The starting design, a 91-residue minibinder, was modelled against an OmpH family outer membrane protein from Flavobacterium.

Target sequence: MKKIIAALALSAALISCNQSGTSTALKTAYIDTSKLMEESTEAKDIEAKYKAKAEEMGAELKAEAAKFEAEAASFKKNAMANGQAWAQQKGAELQQREQQLQYAQQGMMQQLQGESGTEMDSLVKKYKKMFKDFGKEKGYDYLLGTGEAATVLYAKDSYDVTKDVIKLVNDKYKSEGKKEEKPAVKAEEKK

Starting binder sequence: MRRVIGLESATADDGNERTLYEMEDDDGERFLLLVELEPDAPGLLLRISRGEPAPDFPDVDLDDFVLLSDDESSDYFFDVQRAEFAERLAQ

Predicted starting complex, target first:
Amino acid sequence: MKKIIAALALSAALISCNQSGTSTALKTAYIDTSKLMEESTEAKDIEAKYKAKAEEMGAELKAEAAKFEAEAASFKKNAMANGQAWAQQKGAELQQREQQLQYAQQGMMQQLQGESGTEMDSLVKKYKKMFKDFGKEKGYDYLLGTGEAATVLYAKDSYDVTKDVIKLVNDKYKSEGKKEEKPAVKAEEKK
Amino acid sequence: MRRVIGLESATADDGNERTLYEMEDDDGERFLLLVELEPDAPGLLLRISRGEPAPDFPDVDLDDFVLLSDDESSDYFFDVQRAEFAERLAQ
């Protein structure tokens, strides 16, 4: 009698714990952050800005490299024509320009990383805040990111909020007024 | 579209920060992209793998890679940056 009552009380406590966990099951969603970054209009605009800057900087380096190569290719002939003093001065100049070109080439990538990385860092902070606000508003217990390093083998489609979050970040960006200056680009971004 | 399908980051024994990206091109061909930042140097160095990759990361044999030109590096830089920030968002 007493042992049966104690077993029923333990079973009721276990059922209550299981039912509490089941009844209040965690409301979880996931965001495909790779897809978000591919479809983010703000991220695309930052990328386009720095692509254009990279092309401009690369063209400048190519022009200077071509000038250097042309002068270096004619150096022996001009040294013979202009004499030893000219050759010593011009040779030193060419060595200095070669070093400057090598340094400038390495520095171009660092400058691009620094400047674009700063804007992207700000965007990541902004999106993390927007994810928190979205999760709170929708009553999620967890929002999970599924970046390229994470392997998610299966999730229910009802857990996928990627499209909703893409719309959220893009509508927010549009409302900030920056899109009014680039009307021609929008039509080509649907794939 | 060229995609990042995996990444690893570590500091090599020489103090260089390295990120190894597993890449997939439009044809589904896989290769590695190595991004290296030297602590005292003013830039990033981008390399792609020669042939079939089997690196000992992060202390890779750089002879297994081809150093990219500025034009080639510019093509890959923004794909890599997008993938890196997608990973930060997931953390």
């Amino acid at each position: 009698m007493k042992k049966i009552i104690a077993a029923l009380a333990l079973s009721a406590a276990l059922i209550s714990c299981n039912q509490s966990g089941t009844s209040t099951a965690l409301k979880t969603a996931y965001i495909d952050t790779s897809k978000l970054m591919e479809e983010s209009t703000e991220a695309k605009d930052i990328e386009a800005k720095y692509k254009a800057k990279a092309e401009e900087m690369g063209a400048e380096l190519k022009a200077e490299a071509a000038k250097f190569e042309a002068e270096a290719a004619s150096f022996k002939k001009n040294a013979m024509a202009n004499g030893q003093a000219w050759a010593q001065q011009k040779g030193a100049e060419l060595q200095q320009r070669e070093q400057q070109l090598q340094y400038a080439q390495q520095g171009m990538m660092q400058q691009l990383q620094g400047e674009s990385g700063t804007e992207m860092d700000s965007l990541v902070k902004k999106y993390k805040k927007m994810f928190k606000d979205f999760g709170k508003e929708k009553g999620y217990d967890y929002l999970l990111g599924t970046g390229e390093a994470a392997t998610v083998l299966y999730a229910k489609d009802s857990y996928d909020v990627t499209k909703d979050v893409i719309k959220l970040v893009n509508d927010k960006y549009k409302s900030e007024g920056k899109k009014e200056e680039k009307p021609a680009v929008k039509a080509e971004e649907k794939k | 579209m060229r995609r990042v399908i995996g990444l690893e980051s570590a500091t090599a024994d020489d103090g260089n920060e390295r990120t190894l990206y597993e890449m997939e091109d439009d044809d589904g061909e896989r290769f590695l992209l190595l991004v290296e930042l030297e602590p005292d140097a003013p830039g990033l160095l981008l390399r792609i793998s020669r042939g079939e990759p089997a690196p000992d990361f992060p202390d890779v044999d750089l002879d297994d890679f081809v150093l990219l030109s500025d034009d080639e590096s510019s093509d890959y830089f923004f794909d890599v940056q997008r993938a890196e920030f997608a990973e930060r968002l997931a953390q």

The binder laid one helix across a largely helical site. Near the start of that helix, D70 touched target Q105, F77 rested on target M109, L112 and Q113, and F78 lay against target E47, Y50 and K51. Further along, Q81 hydrogen-bonded to target S116, and F85, A86 and L89 covered a surface that included target T33, M37, M120 and V124. Binder D71, R82 and R88 formed salt bridges with target K62, E47 and D121, respectively. All structures and outcomes here were computed, and nothing was measured in a laboratory.

## Design 1: R88Y/L89D

R88Y/L89D was predicted to bind far worse than the starting design, which remained the incumbent. R88 had paired with target D121, and L89 had nestled against target T33, M37, V124, Y127 and F131. The variant could not be placed reliably. Losing the salt bridge or bringing a carboxylate to a mostly nonpolar patch could each have been responsible.

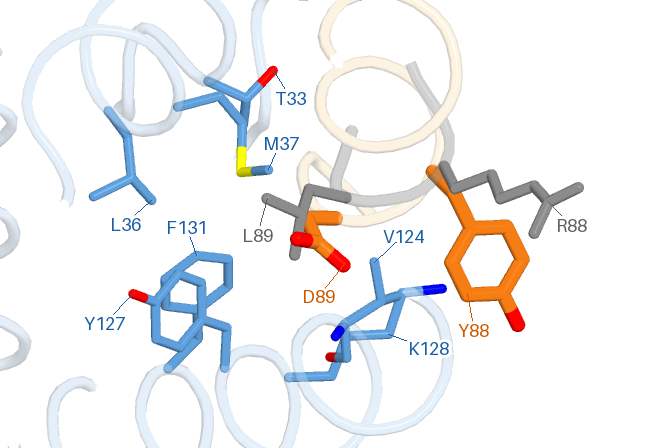
R88Y/L89D laid onto the earlier pose near target M37, V124, Y127 and F131, with old side chains gray, new ones orange and target residues blue. These views use one predicted model apiece and draw its polar contacts as dashes; only those that persist from model to model count as bonds in the text.

## Design 2: S73Q/A86L

Predicted binding was far weaker with S73Q/A86L. S73 had only grazed target M109, whereas A86 had sat against target T33, S34 and M37, with a backbone hydrogen bond to T33. No dependable pose emerged. Crowding by leucine was plausible, but this pair did not separate the mutations.

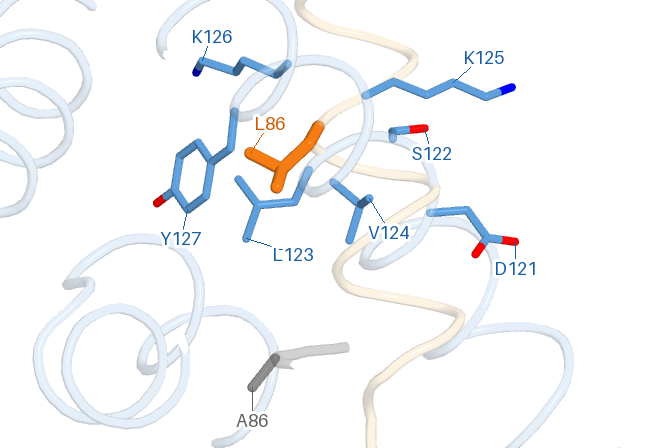
A86L laid onto the earlier pose, with target residues D121 through Y127.

## Design 3: P42Y/A86T

P42Y/A86T left predicted binding about the same and was not kept. In a binder loop, Y42 lay against target Y103 and Q106, where proline had made only glancing contact. T86 retained the backbone hydrogen bond and contact with target T33 and S34, but not M37, and binder R82 lost target E38. Threonine apparently fitted at position 86.

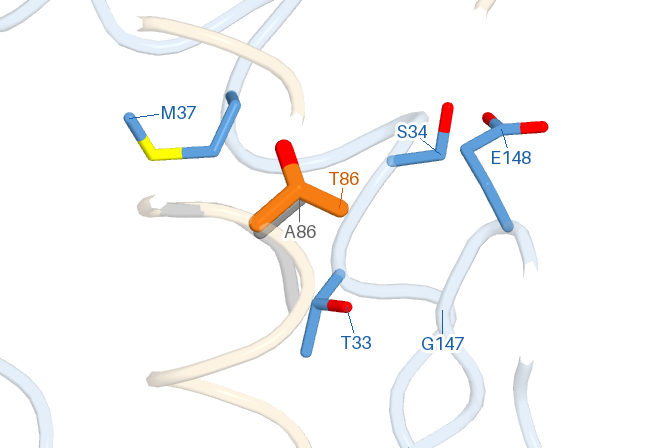
A86T beside target T33, S34 and M37.

## Design 4: F77Y/L89R

The F77Y/L89R design was predicted to bind far worse. Both mutations replaced nonpolar residues of the interface helix, F77 facing target M109 and L112, and L89 facing target M37, V124 and F131. Arginine probably suited the latter patch poorly, although the model offered no trustworthy arrangement to inspect.

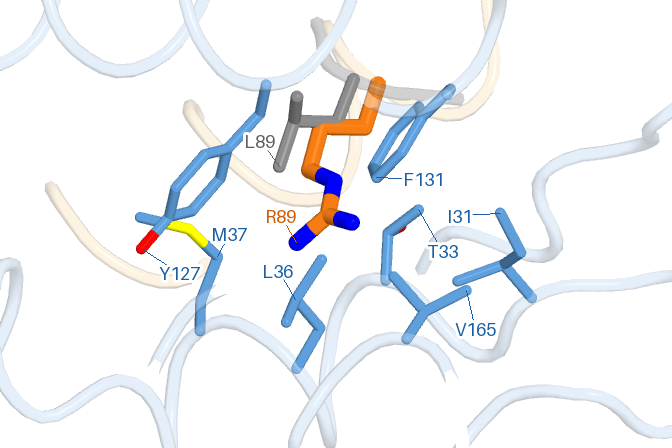
L89R laid onto the earlier pose, near target T33, M37, Y127 and F131.

## Design 5: I5T/F78V

With I5T/F78V, predicted binding was essentially unchanged, and the incumbent stayed. Binder strand position 5 brushed target E148 before and after. V78 touched target E47 but no longer reached Y50 or K51, while binder Q81 gained a hydrogen bond to the backbone of target Q113, which may have offset the loss.

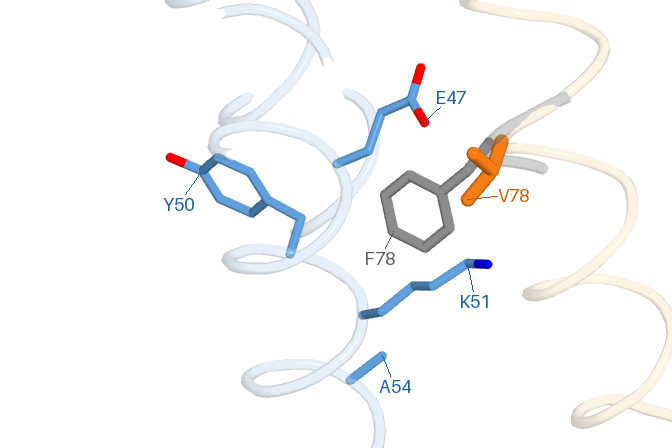
F78V with target E47, Y50, K51 and A54.

## Design 6: A41G

A41G was predicted to bind about as well as the incumbent and was set aside. Neither residue at this loop position made lasting contact with the target. Binder L7 came to rest on target E148, without evident benefit.

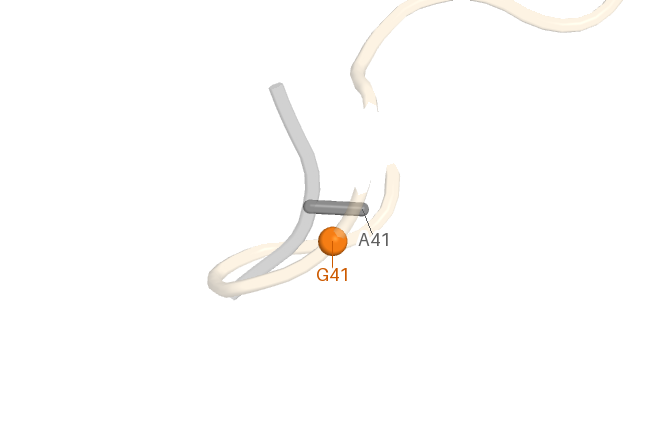
A41G, with the old binder laid onto the new pose and no target residue near enough to draw.

## Design 7: F77Y

F77Y alone was predicted to bind better and became the incumbent. Y77 kept contact with target Q113 but lost M109 and L112, and binder E87 no longer lay against target A149, so the contacts did not explain the gain. The result did point to L89R as the damaging mutation in design 4.

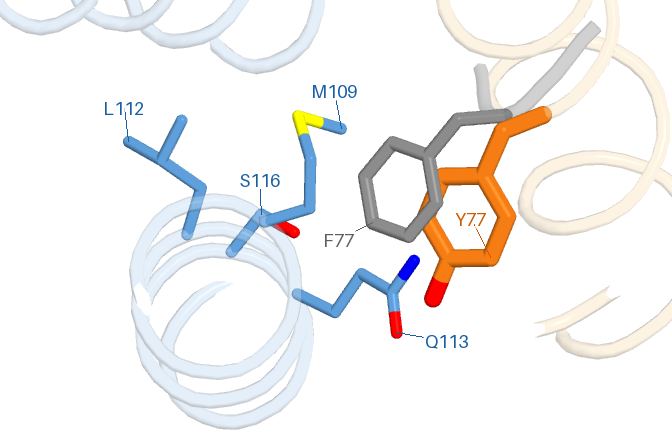
F77Y with target M109, L112, Q113 and S116.

## Design 8: A86N

Added to the F77Y incumbent, A86N made predicted binding far weaker. The alanine's fit against target T33, S34 and M37 gave way to an uncertain placement of the binder. Asparagine reaches further than alanine or threonine and probably lacked room so close to the target helix.

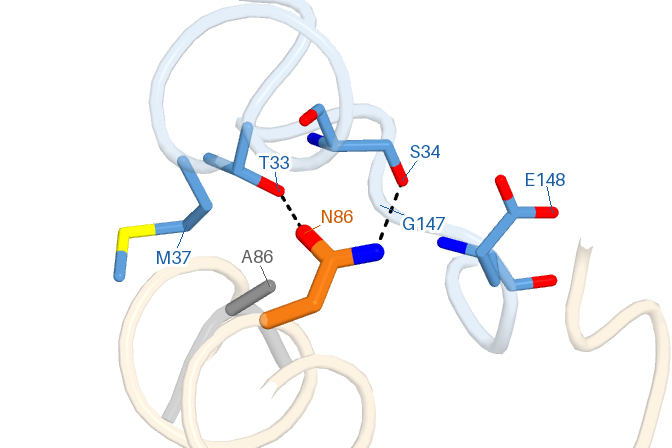
A86N near target T33, S34, M37, G147 and E148.

## Design 9: M1Y/A90S

M1Y/A90S was predicted to bind worse. The binder's first residue still touched target E38, and position 90, at the end of the helix, still touched target G145. Elsewhere, binder D70 lost target Q105 and binder R82 lost target E38. These indirect losses may have mattered, but could not be assigned to either mutation.

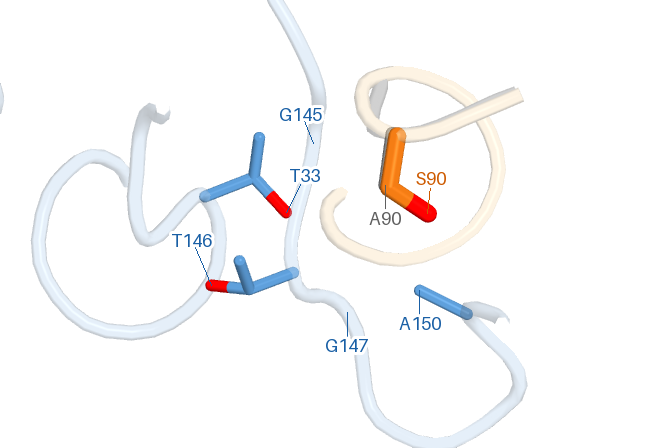
A90S with target T33, G145, T146 and G147.

## Design 10: I5H/A86Y

For I5H/A86Y, predicted binding was much weaker. I5 had scarcely reached target E148, while A86 had been closely set against target T33, S34 and M37. The new complex was too uncertain to interpret, but the asparagine result made the bulky tyrosine the likelier cause.

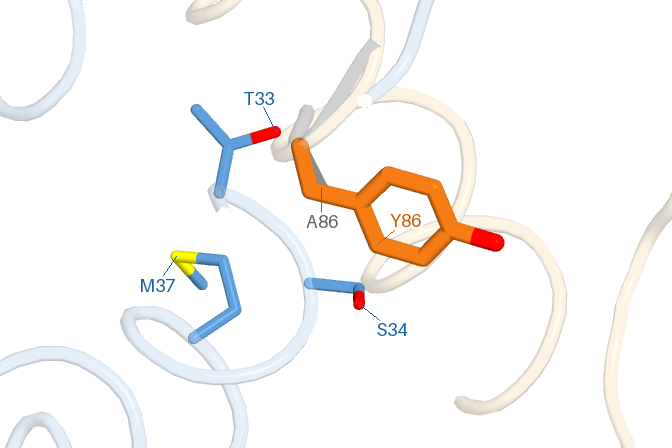
A86Y beside target T33, S34 and M37.

## Design 11: F78G

F78G gave weaker predicted binding. The incumbent's ring had lain against target Y50 and K51, whereas glycine merely skimmed target E47. Removing the side chain presumably cost nonpolar contact, and glycine may also have destabilized the binder helix.

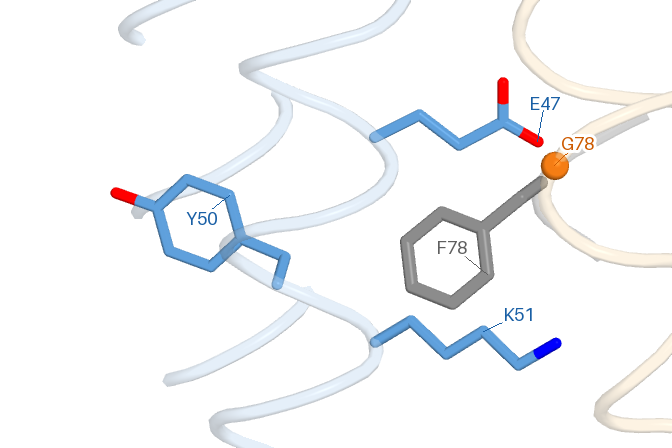
F78G with target E47, Y50 and K51.

## Design 12: A86L

On its own, A86L was predicted to bind far worse. With leucine replacing the methyl group that had faced target T33, S34 and M37, the binder had no reliable placement. This supported a size limit at position 86 and suggested that A86L was enough to account for design 2.

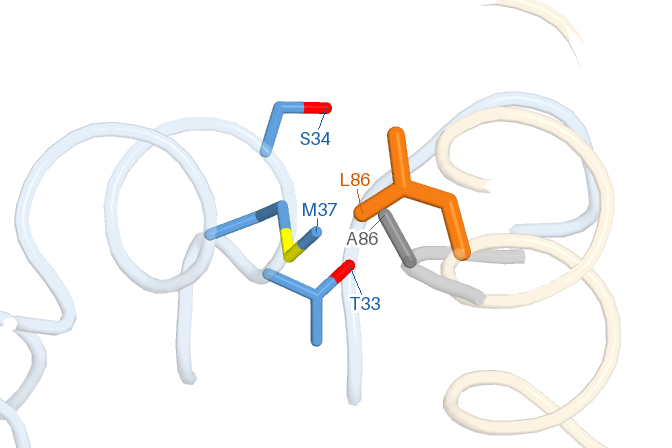
A86L beside target T33, S34 and M37.

## Design 13: S74V/F78L

Predicted binding was stronger with S74V/F78L, and both mutations joined F77Y in the incumbent. S74 had only brushed target M109, but V74 sat against target A54. L78 kept target K51 and exchanged Y50 for E47. Binder P42, L45 and Y77 gained contact with target Y103, Q106 and M109, respectively, although binder E87 lost contact with target E148 and a hydrogen bond to the A149 backbone. The pair may have seated the helix more snugly, but neither mutation was tested alone.

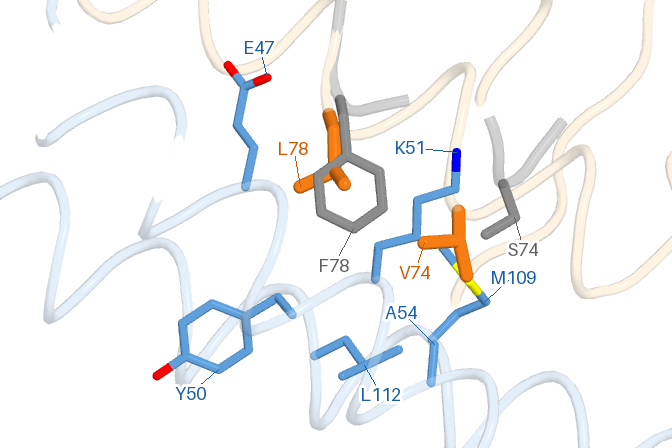
S74V/F78L with target E47, Y50, K51, A54, M109 and L112.

## Design 14: Q81H

Q81H was predicted to bind worse than the new incumbent. Histidine touched target S116 and M120 but lacked the glutamine's hydrogen bond to S116. Target E38 also lost its salt bridge with binder R3 and its contact with binder R82. The rigid ring probably could not position a polar group as the flexible amide had.

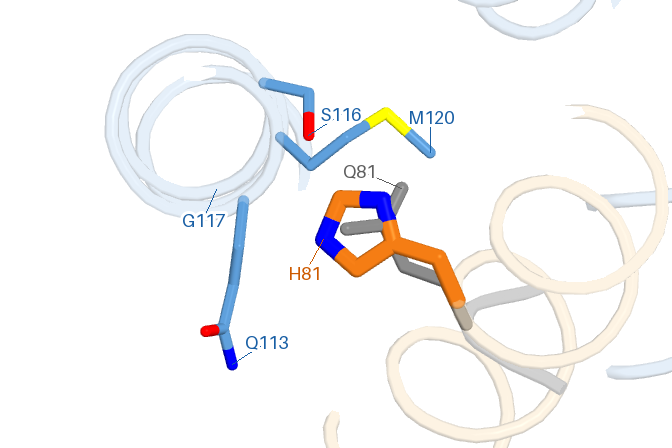
Q81H with target Q113, S116, G117 and M120.

## Design 15: D70F

D70F was predicted to bind far better and was carried forward. Aspartate had touched target Q105 and M108. Phenylalanine kept both and extended to target A54, M57, G58 and M109, spanning two helical segments. This methionine-rich surface probably suited an aromatic ring much better than a charge. Binder L78 gained target Y50 and binder E87 recovered its hydrogen bond to target A149, while the salt bridge from binder D71 to target K62 was lost.

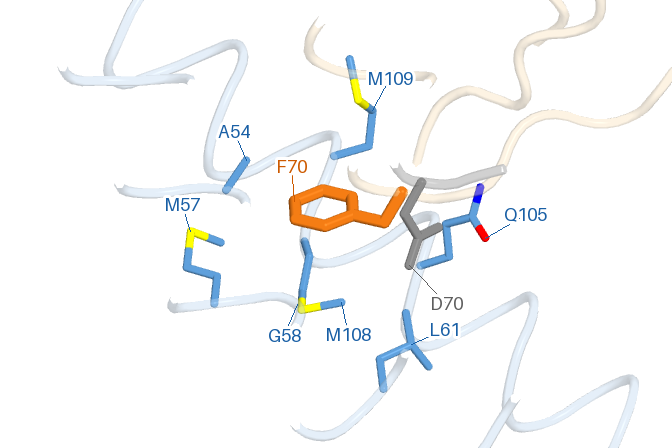
D70F among target A54, M57, G58, Q105, M108 and M109.

## Design 16: S69I

S69I made predicted binding far weaker. The serine, in the loop just before the binder helix, had made only faint contact with target Q105, and the variant could not be positioned with confidence. The contacts did not explain so large an effect, though a branched nonpolar residue may have disturbed the start of the helix.

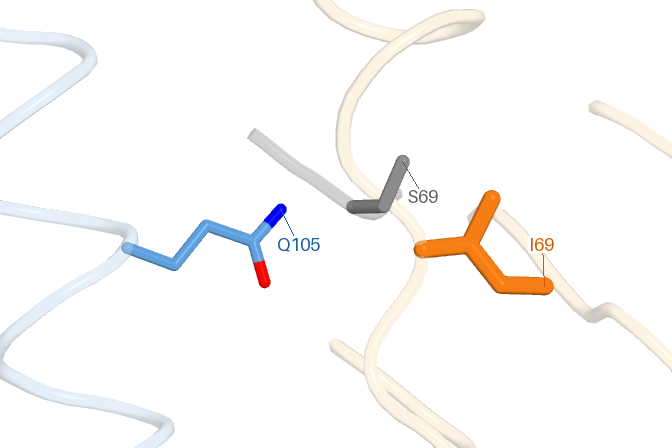
S69I near target Q105.

## Design 17: V74Y

Predicted binding stayed about level with V74Y, which was not adopted. Tyrosine kept the valine's contacts with target A54 and L112, added Y50, K51 and M109, and hydrogen-bonded to target S116. Other gains included a hydrogen bond from binder S73 to target Q105. However, binder L78 and Q81 no longer rested on target Y50 and S116, respectively, so the ring may partly have taken over its neighbours' contacts.

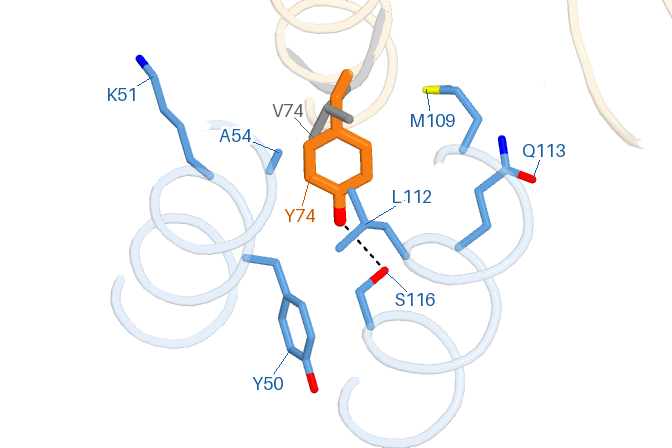
V74Y with target Y50, K51, A54, M109, L112 and S116.

## Design 18: E87I

E87I was predicted to bind about equally well, leaving the incumbent in place. Near the end of the binder helix, a hydrogen bond to the backbone of target A149 was replaced by nonpolar contact with the same loop residue, apparently an even exchange.

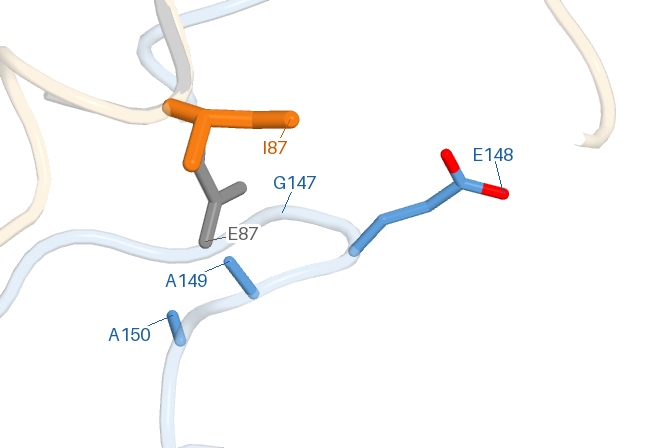
E87I with target G147, E148, A149 and A150.

## Final design and target preferences

The best of the series was design 15, which carried D70F/S74V/F77Y/F78L and was predicted to bind far better than the start, with a confidently modelled interface.

Final binder sequence: MRRVIGLESATADDGNERTLYEMEDDDGERFLLLVELEPDAPGLLLRISRGEPAPDFPDVDLDDFVLLSFDESVDYYLDVQRAEFAERLAQ

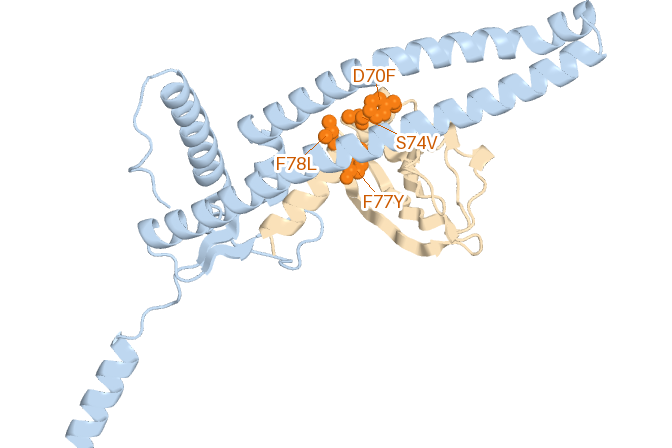
The whole final complex, with the target pale blue, the binder pale orange and side chains that differ from the start as orange spheres.

The predictions favored a binder helix with nonpolar anchors at both ends: phenylalanine at position 70 against target M57, M108 and M109, and leucine at 89 against target M37, V124, Y127 and F131. Between them, they favored tyrosine at 77, valine at 74 paired with leucine at 78, and glutamine at 81 to hydrogen-bond with target S116. Binder position 86 called for a small residue, with alanine retained and threonine tolerated in a double mutant. Binder F85 on target M120 and V124, and the salt bridges from binder R82 and R88 to target E47 and D121, were present in both the starting and final models but were not tested individually.

The predictions disfavored leucine, asparagine and probably tyrosine at binder position 86, as well as isoleucine at 69, glycine at 78 and histidine at 81. Judging from the double mutants, they also argued against a charge of either sign at 89.